# Mutating a minibinder against a GNAT family acetyltransferase

The target was a GNAT family N-acetyltransferase from an Anaerolineae bacterium: MSMTFPNSLQVVYLDGNHHSEIIDLWQRAGLHIRPNGRDSLAAFEGQMATGVQTPIGLRNDEQLVAVVIATHDSRKGWINRLAVDPDYRRQGLAVHLIRLCETHFQHLGIDVWAALIEDWNEASMALFRKAGYLIHDDVIYASRRARADS

The starting design was a 71-residue minibinder: DDDDDDDDDDDVYMFSLTVTRPRDGQVEPIEFYLAAKASDRDEALEQALAAAAVLLFEYGRQARVRIQQVQ

Backbone model:
Amino acid sequence: MSMTFPNSLQVVYLDGNHHSEIIDLWQRAGLHIRPNGRDSLAAFEGQMATGVQTPIGLRNDEQLVAVVIATHDSRKGWINRLAVDPDYRRQGLAVHLIRLCETHFQHLGIDVWAALIEDWNEASMALFRKAGYLIHDDVIYASRRARADS
Amino acid sequence: DDDDDDDDDDDVYMFSLTVTRPRDGQVEPIEFYLAAKASDRDEALEQALAAAAVLLFEYGRQARVRIQQVQ
Repeated sequence: MSMTFPNSLQVVYLDGNHHSEIIDLWQRAGLHIRPNGRDSLAAFEGQMATGVQTPIGLRNDEQLVAVVIATHDSRKGWINRLAVDPDYRRQGLAVHLIRLCETHFQHLGIDVWAALIEDWNEASMALFRKAGYLIHDDVIYASRRARADS
Repeated sequence: DDDDDDDDDDDVYMFSLTVTRPRDGQVEPIEFYLAAKASDRDEALEQALAAAAVLLFEYGRQARVRIQQVQ
């Protein structure tokens, strides 16, 4: 049974002090975690120090219930690591996180917004379609890892 | 005609948006009010969240914005 919309909701920026909270939320939401690679505390803090990665969270009281990482490369805004606590799903929080990222990017003067979605992830595709995004199927993602646990 | 459709089907949702800077002692909370006209709570909350994002930018990375439905 989904939780009802809370009477209050806090919108906050997050940083390295919230790392364990964010990891816990990602795990509850079913996201893959690389704890010895790019999701370690040291890696997270290094990412925050670049200034181009901005975690934005939603809290019910003091509980973190949703998170997204807004990042950019000066040309596009990227919506990454979006997670909603399972107890708060079906309340539109995922769309709200997307809108928060869009407002953040608009402030930065970035007017192209994107996400990378694996081809099996129909729920994510439906979410971004609902948010007004065009789903491209003609772009190939090529990647290489320097270390197995990156 | 949009006004007619919106007025007939929409409700008004009242929100307070409270900006605090917990780390900066002695800064008094600043309260803003939003009347969101929308067809459901999710649509109304989207308006409140957009306003909250602007407030976060204006008051900086140390700020929190609490959105609370006023009823």

The site combined a target strand, running from Leu9 to Tyr13, with a helix bearing His96, Arg99, Leu100, Thr103 and His107. The binder's third strand paired with the target strand through the backbones of Val65 and Ile67, and Gln69 extended the pairing to the target's Asn7. The binder's second helix lay across both the target strand and the target helix.

Every structure and outcome here came from computer prediction, with nothing measured in an assay. Each round mutated the working design, the best found up to that point, and was compared with it.

Round 1. When Phe57Ala was introduced into the second helix, predicted binding was essentially unchanged. Alanine still touched the target's His107, as the ring had, although the binder's Leu49 lost contact with target Leu100. The large side chain seemed dispensable at this stage, but with nothing gained, Phe57 stayed.

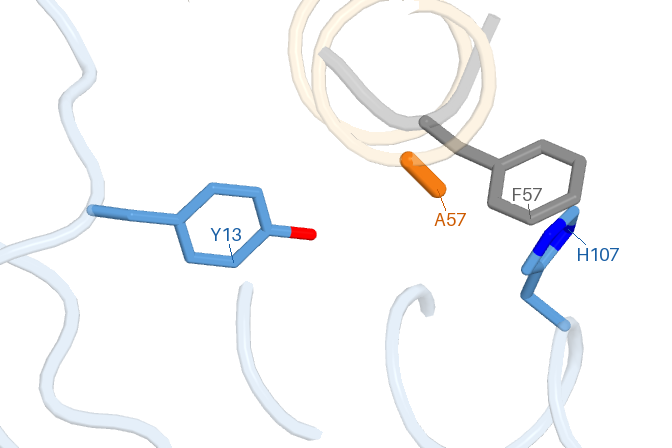
Phe57Ala near target Tyr13 and His107, with the old side chain in gray, the new one in orange and target residues in blue. In every panel, a dashed line is a polar contact in that particular model; the text follows the consensus of the predictions, so the two can differ.

Round 2. For predicted binding, Val54Asp with Arg64Ile was beneficial. On the helix, valine had made no steady contact, whereas aspartate hydrogen-bonded to the target's His107. On the strand, arginine had hydrogen-bonded to target Gln10 and formed a salt bridge with target Glu62, but sat near the like charge of target Arg59. Isoleucine, a branched residue well suited to strands, simply packed against target Gln10 and Val12. Either mutation could have supplied the gain, and both entered the working design.

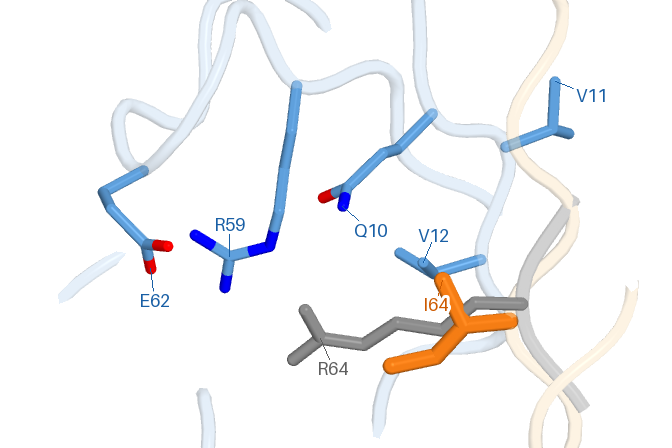
Arg64Ile beside target Gln10, Val12, Arg59 and Glu62.

Round 3. Leu49Tyr with Phe57Glu left the binder's modelled hold on the target about as it was. Tyrosine kept leucine's contacts with target His96 and Leu100 and also reached Val11 and Leu58. Glutamate added hydrogen bonds to target Tyr13 and His104. However, the binder's Leu45, Ala52 and Leu56 each lost some packing, perhaps offsetting those additions. Neither mutation was kept.

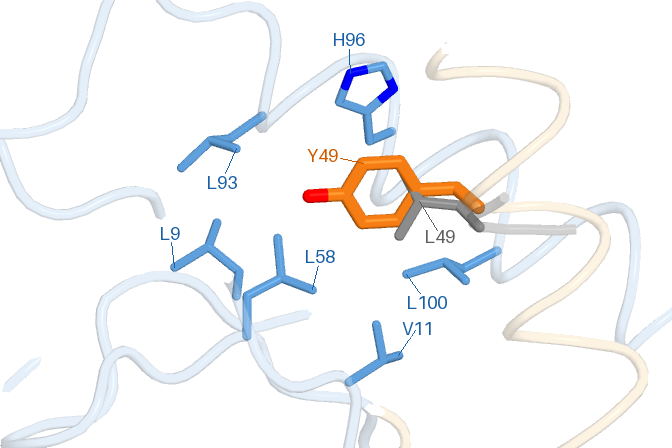
Leu49Tyr among target Val11, Leu58, His96 and Leu100.

Round 4. With Gln68Arg in the third strand, computed binding stayed much the same. Both side chains only grazed the target's Asn7 and Ser8, so the new charge apparently had little to work with. Gln68 remained.

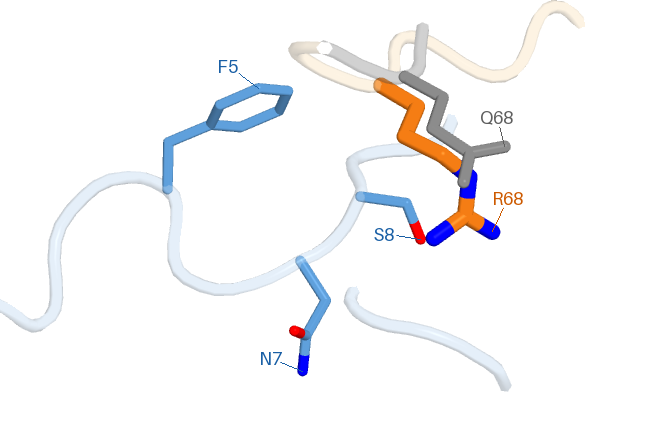
Gln68Arg near target Phe5, Asn7 and Ser8.

Round 5. Leu49Ala with Leu56Phe was predicted to be detrimental. Alanine still touched the target's His96 but fell short of Leu100. Phenylalanine kept leucine's packing on target Val11, Val12 and Tyr13 and added Ile56, while the hydrogen bond from binder Asp54 to target His107 disappeared. A gap at position 49 or a helix nudged by the larger ring could explain the decline. The pair was dropped.

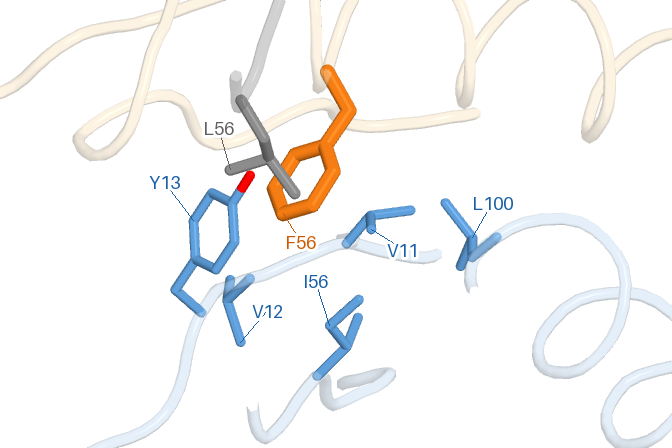
Leu56Phe against target Val11, Val12, Tyr13 and Ile56.

Round 6. Arg61Lys left the expected grip about the same. In the loop before the third strand, arginine had packed on the target's Tyr13 and hydrogen-bonded to its Thr54. Lysine kept only the Tyr13 contact, and the binder's Leu45 and Leu49 lost some packing. The hydrogen bond seemed to count for little, though Arg61 stayed.

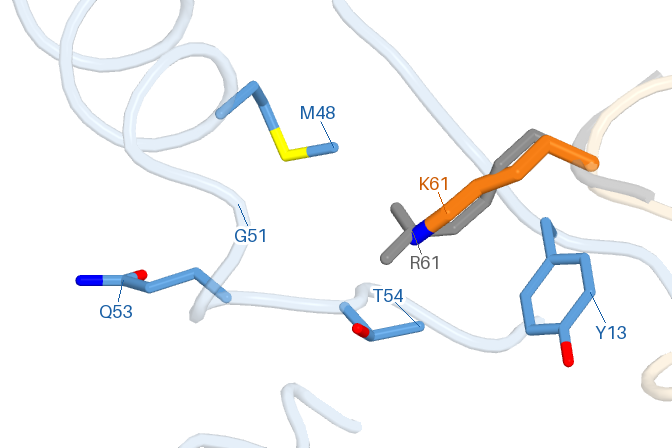
Arg61Lys beside target Tyr13 and Thr54.

Round 7. When Asp54Glu and Gln69Arg went in together, predicted binding hardly moved. The longer acid still hydrogen-bonded to the target's His107, though it no longer packed against it. Arginine preserved the hydrogen bond to target Asn7, which used the backbone and needed no particular side chain. Neither mutation was adopted.

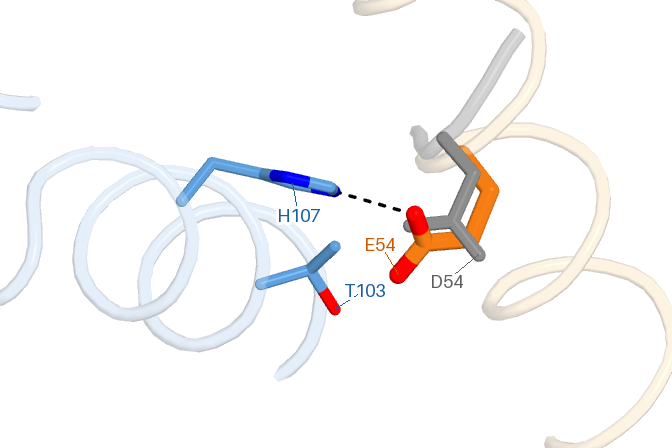
Asp54Glu near target Thr103 and His107.

Round 8. For modelled binding, Leu45Glu with Gly60Phe was severely detrimental, and the binder could no longer be placed reliably. Leu45 had packed against the target's Phe5 and His96, while Gly60 only brushed its Tyr13. A charge beside the phenylalanine may have been costly, or the loop may have needed glycine's backbone freedom. Both mutations were discarded.

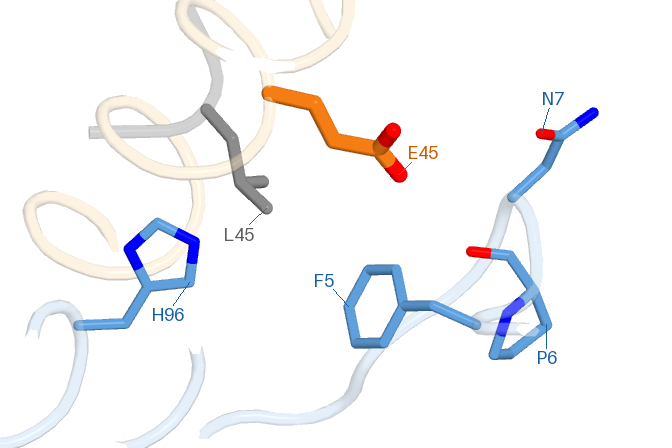
Leu45Glu laid onto the earlier design's pose, near target Phe5 and His96.

Round 9. Leu45Ile with Ala52Gly left the computed hold roughly where it was. Isoleucine kept the contact with target His96 but lost Phe5, and glycine gave up alanine's packing on target Val11. Those helix contacts appeared to be minor, and the working design was unchanged.

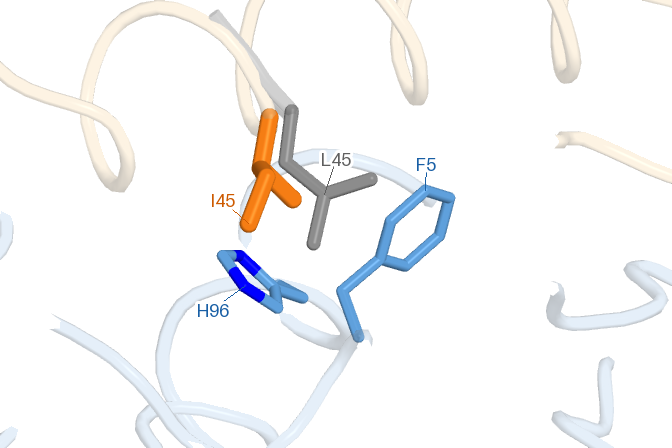
Ile replacing binder Leu45 (Leu45Ile), beside target Phe5 and His96.

Round 10. When Ile64Leu and Ile67Asn were introduced, predicted binding was greatly weakened, and no dependable pose emerged. Ile64 had packed on the target's Gln10 and Val12, while Ile67 paired with its Leu9 and packed on its Val11. Both replacements favor strands less than isoleucine does, and asparagine is also polar, so the strand pairing may have suffered. Both isoleucines stayed.

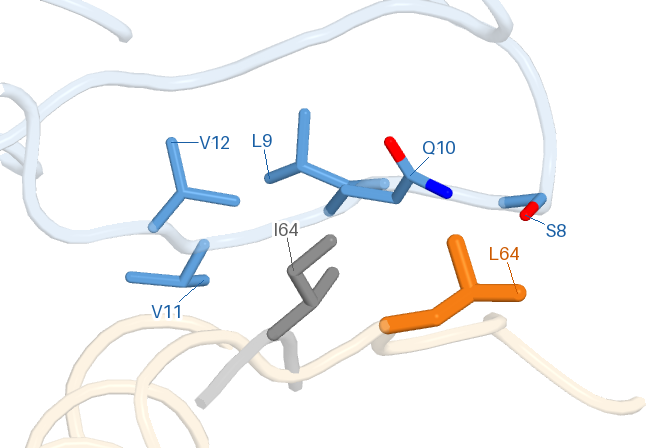
Ile64Leu laid onto the earlier design's pose, along target Ser8 to Val12.

Round 11. For expected binding, Glu46Asn was neutral. In the working design, this helix glutamate only skimmed the target's Val95, His96 and Arg99. Asparagine packed on His96 and hydrogen-bonded to it, but a hydrogen bond can gain little when it merely replaces one to water. Glu46 remained.

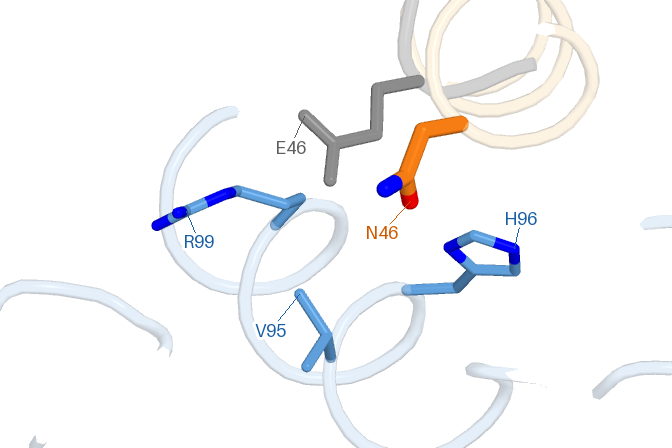
Glu46Asn near target Val95, His96 and Arg99.

Round 12. Gln62Tyr left the predicted hold far looser, with no trustworthy pose. This loop glutamine had made no steady contact with the target, so the contacts did not explain the loss. The ring might have disturbed the turn into the third strand. It was not kept.

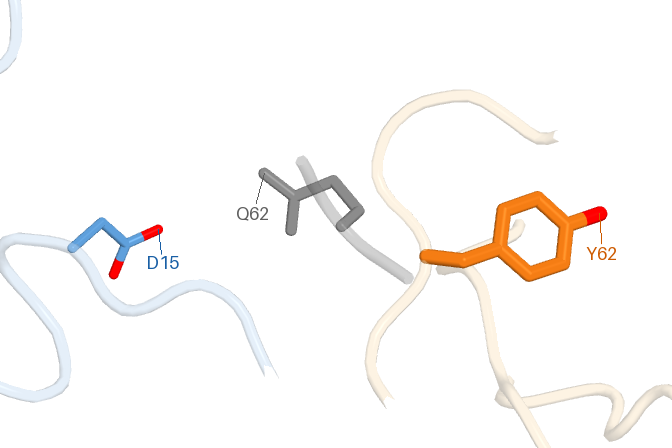
Gln62Tyr laid onto the earlier design's pose, near target Asp15.

Round 13. With Gln62Arg and Ile67His, computed binding fell sharply and the complex again became uncertain. Histidine put a polar ring where isoleucine had packed on the target's Val11, a plausible mismatch. But position 62 had already proved sensitive by itself, so the blame could not be assigned. Both mutations were dropped.

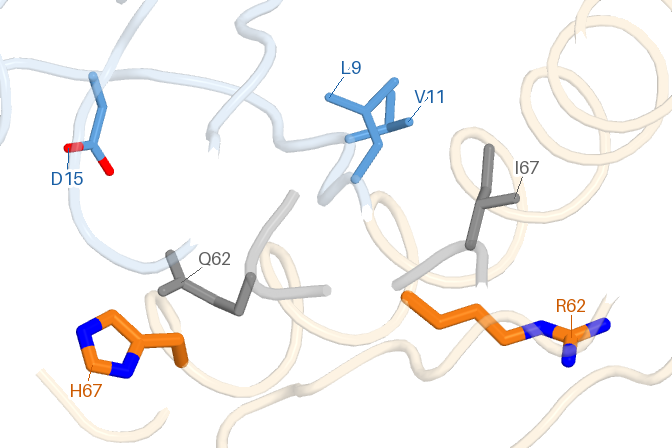
Ile67His and Gln62Arg laid onto the earlier design's pose, with target Leu9, Val11 and Asp15.

Round 14. Gly60Met with Ile64Leu was predicted to be highly detrimental, giving no reliable pose. It replaced both the loop glycine near target Tyr13 and the isoleucine on target Gln10 and Val12. Each position had featured in an earlier large loss, but neither had been mutated alone, so either could have been responsible. The working design stood.

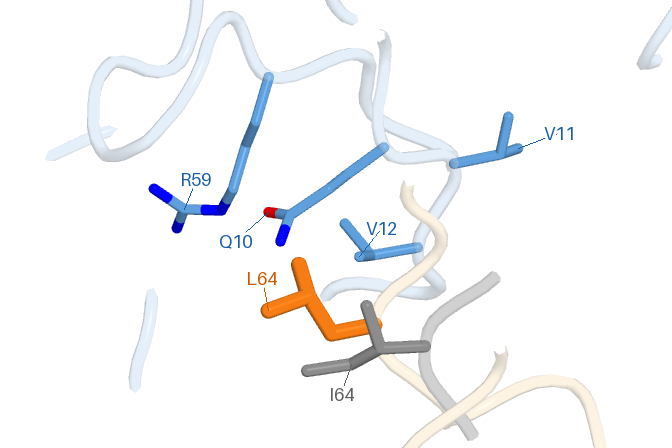
Ile64Leu laid onto the earlier design's pose, near target Gln10, Val12 and Arg59.

Round 15. Leu49Phe made the modelled hold tighter. The ring kept leucine's contacts with target His96 and Leu100 and extended to Leu9, Val11 and Leu58. It seemed to fill the nonpolar hollow between the target's helix and sheet, outweighing packing lost at binder Leu45 and Ala52. Tyrosine had reached much of this hollow in round 3 without a gain, perhaps because of its hydroxyl or the accompanying mutation. Phe49 joined the working design.

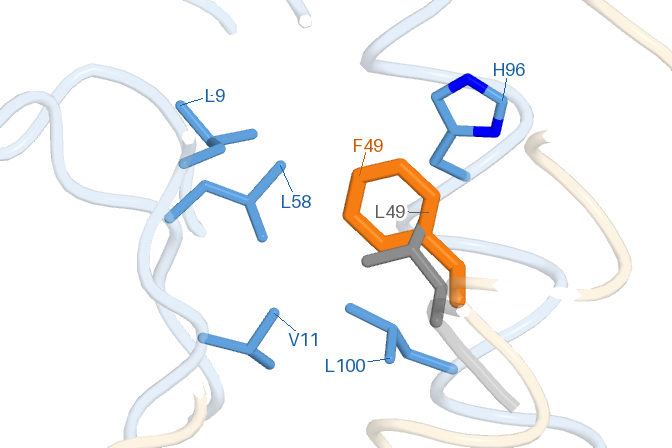
Leu49Phe among target Leu9, Val11, Leu58, His96 and Leu100.

Round 16. When Ile64Arg and Gln69Leu were introduced, predicted binding was weakened. Arginine regained its hydrogen bond to the target's Gln10, but again sat near target Arg59, this time without the salt bridge. Leucine lost the backbone hydrogen bond to target Asn7. The result fitted a preference for isoleucine at 64, though a frayed strand end could also explain it. Neither mutation was kept.

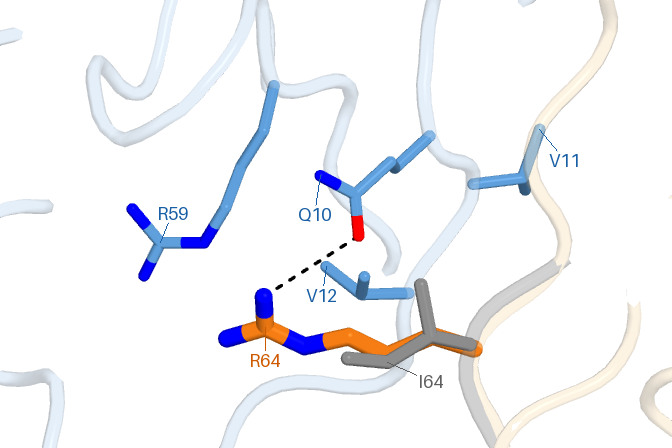
Ile64Arg beside target Gln10, Val12 and Arg59.

Round 17. For computed binding, Leu45Gln was neutral. By now Leu45 made only glancing contact with the target's His96. Glutamine hydrogen-bonded to that histidine and packed on target Phe5, suggesting that this position could accept an uncharged polar residue. Leu45 stayed.

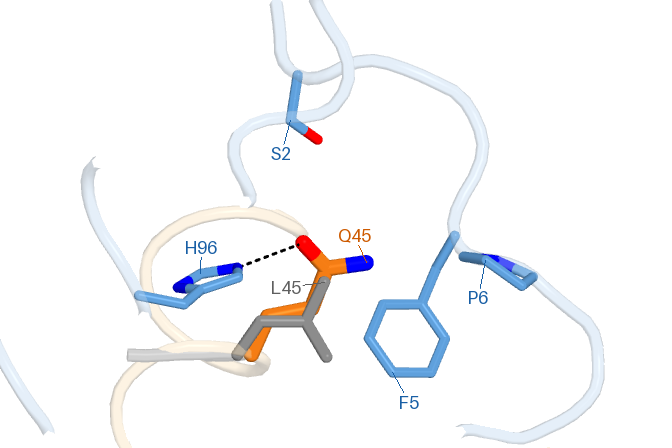
Leu45Gln near target Phe5 and His96.

Round 18. Ala50Arg with Ala53Gly left the predicted hold tighter. Ala50 had made no steady contact, and arginine only brought a like charge near the target's Arg99. Glycine gave up most of alanine's packing on target Leu100 and Thr103. Neither local change explained the gain, but binder Phe57 now reached target Leu108, so removing a methyl group may have let the helix settle differently. Both mutations were carried forward.

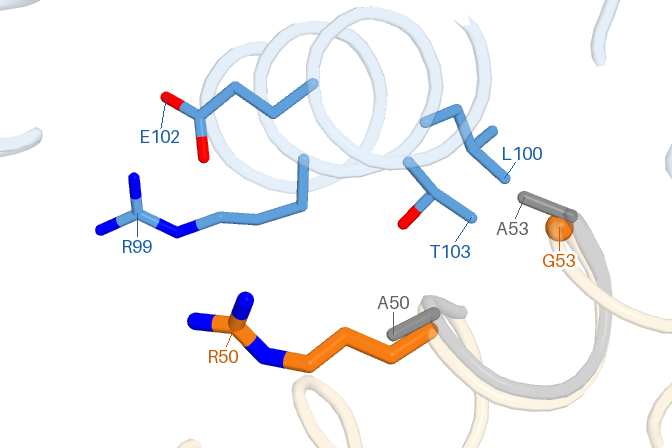
Ala53Gly and Ala50Arg facing target Arg99, Leu100 and Thr103.

Round 19. With Glu46Ser and Ala63Asp, expected binding was weakened. Glu46 now had a salt bridge to the target's Arg99, which serine could not make. Aspartate lost the loop alanine's light touch on target Val11 to Tyr13, and a salt bridge between binder Arg23 and target Asp15 also vanished. Either lost bridge could have mattered, and the pair was discarded.

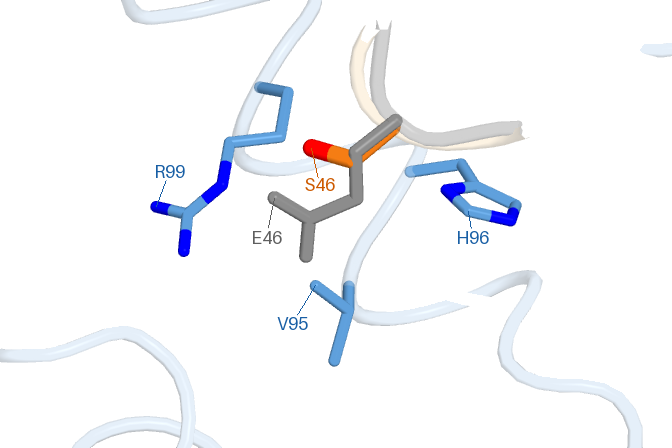
Glu46Ser near target Val95, His96 and Arg99.

The best design came from round 18 and carried Leu49Phe, Ala50Arg, Ala53Gly, Val54Asp and Arg64Ile. It had a confidently modelled interface and was predicted to bind far better than the start.

Its sequence was: DDDDDDDDDDDVYMFSLTVTRPRDGQVEPIEFYLAAKASDRDEALEQAFRAAGDLLFEYGRQAIVRIQQVQ

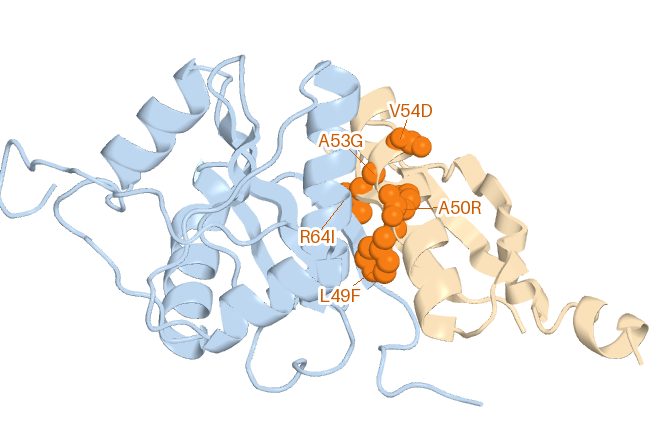
The final complex, with the target in pale blue, the binder in pale orange and side chains that differ from the start as orange spheres.

For this target, the predictions favored a binder strand paired with target Leu9 and Val11, using branched, nonpolar residues at binder positions 64, 65 and 67. On the binder's helix, the clearest preference was phenylalanine at 49, reaching target Leu9, Val11, Leu58 and Leu100. Leucine at 56 covered the target strand, and acids at 54 and 46 met target His107 and Arg99, although the support for these came from paired mutations. Arg50 and Gly53 were likewise favored only as a pair.

Binder positions 57, 61 and 68 tolerated the changes tried, as did 45 with uncharged residues, and extra hydrogen bonds alone brought no predicted gain. The predictions argued against tyrosine at 62 and, less cleanly, against bulk at 60, leucine or arginine at 64, polar residues at 67 and a small side chain at 49.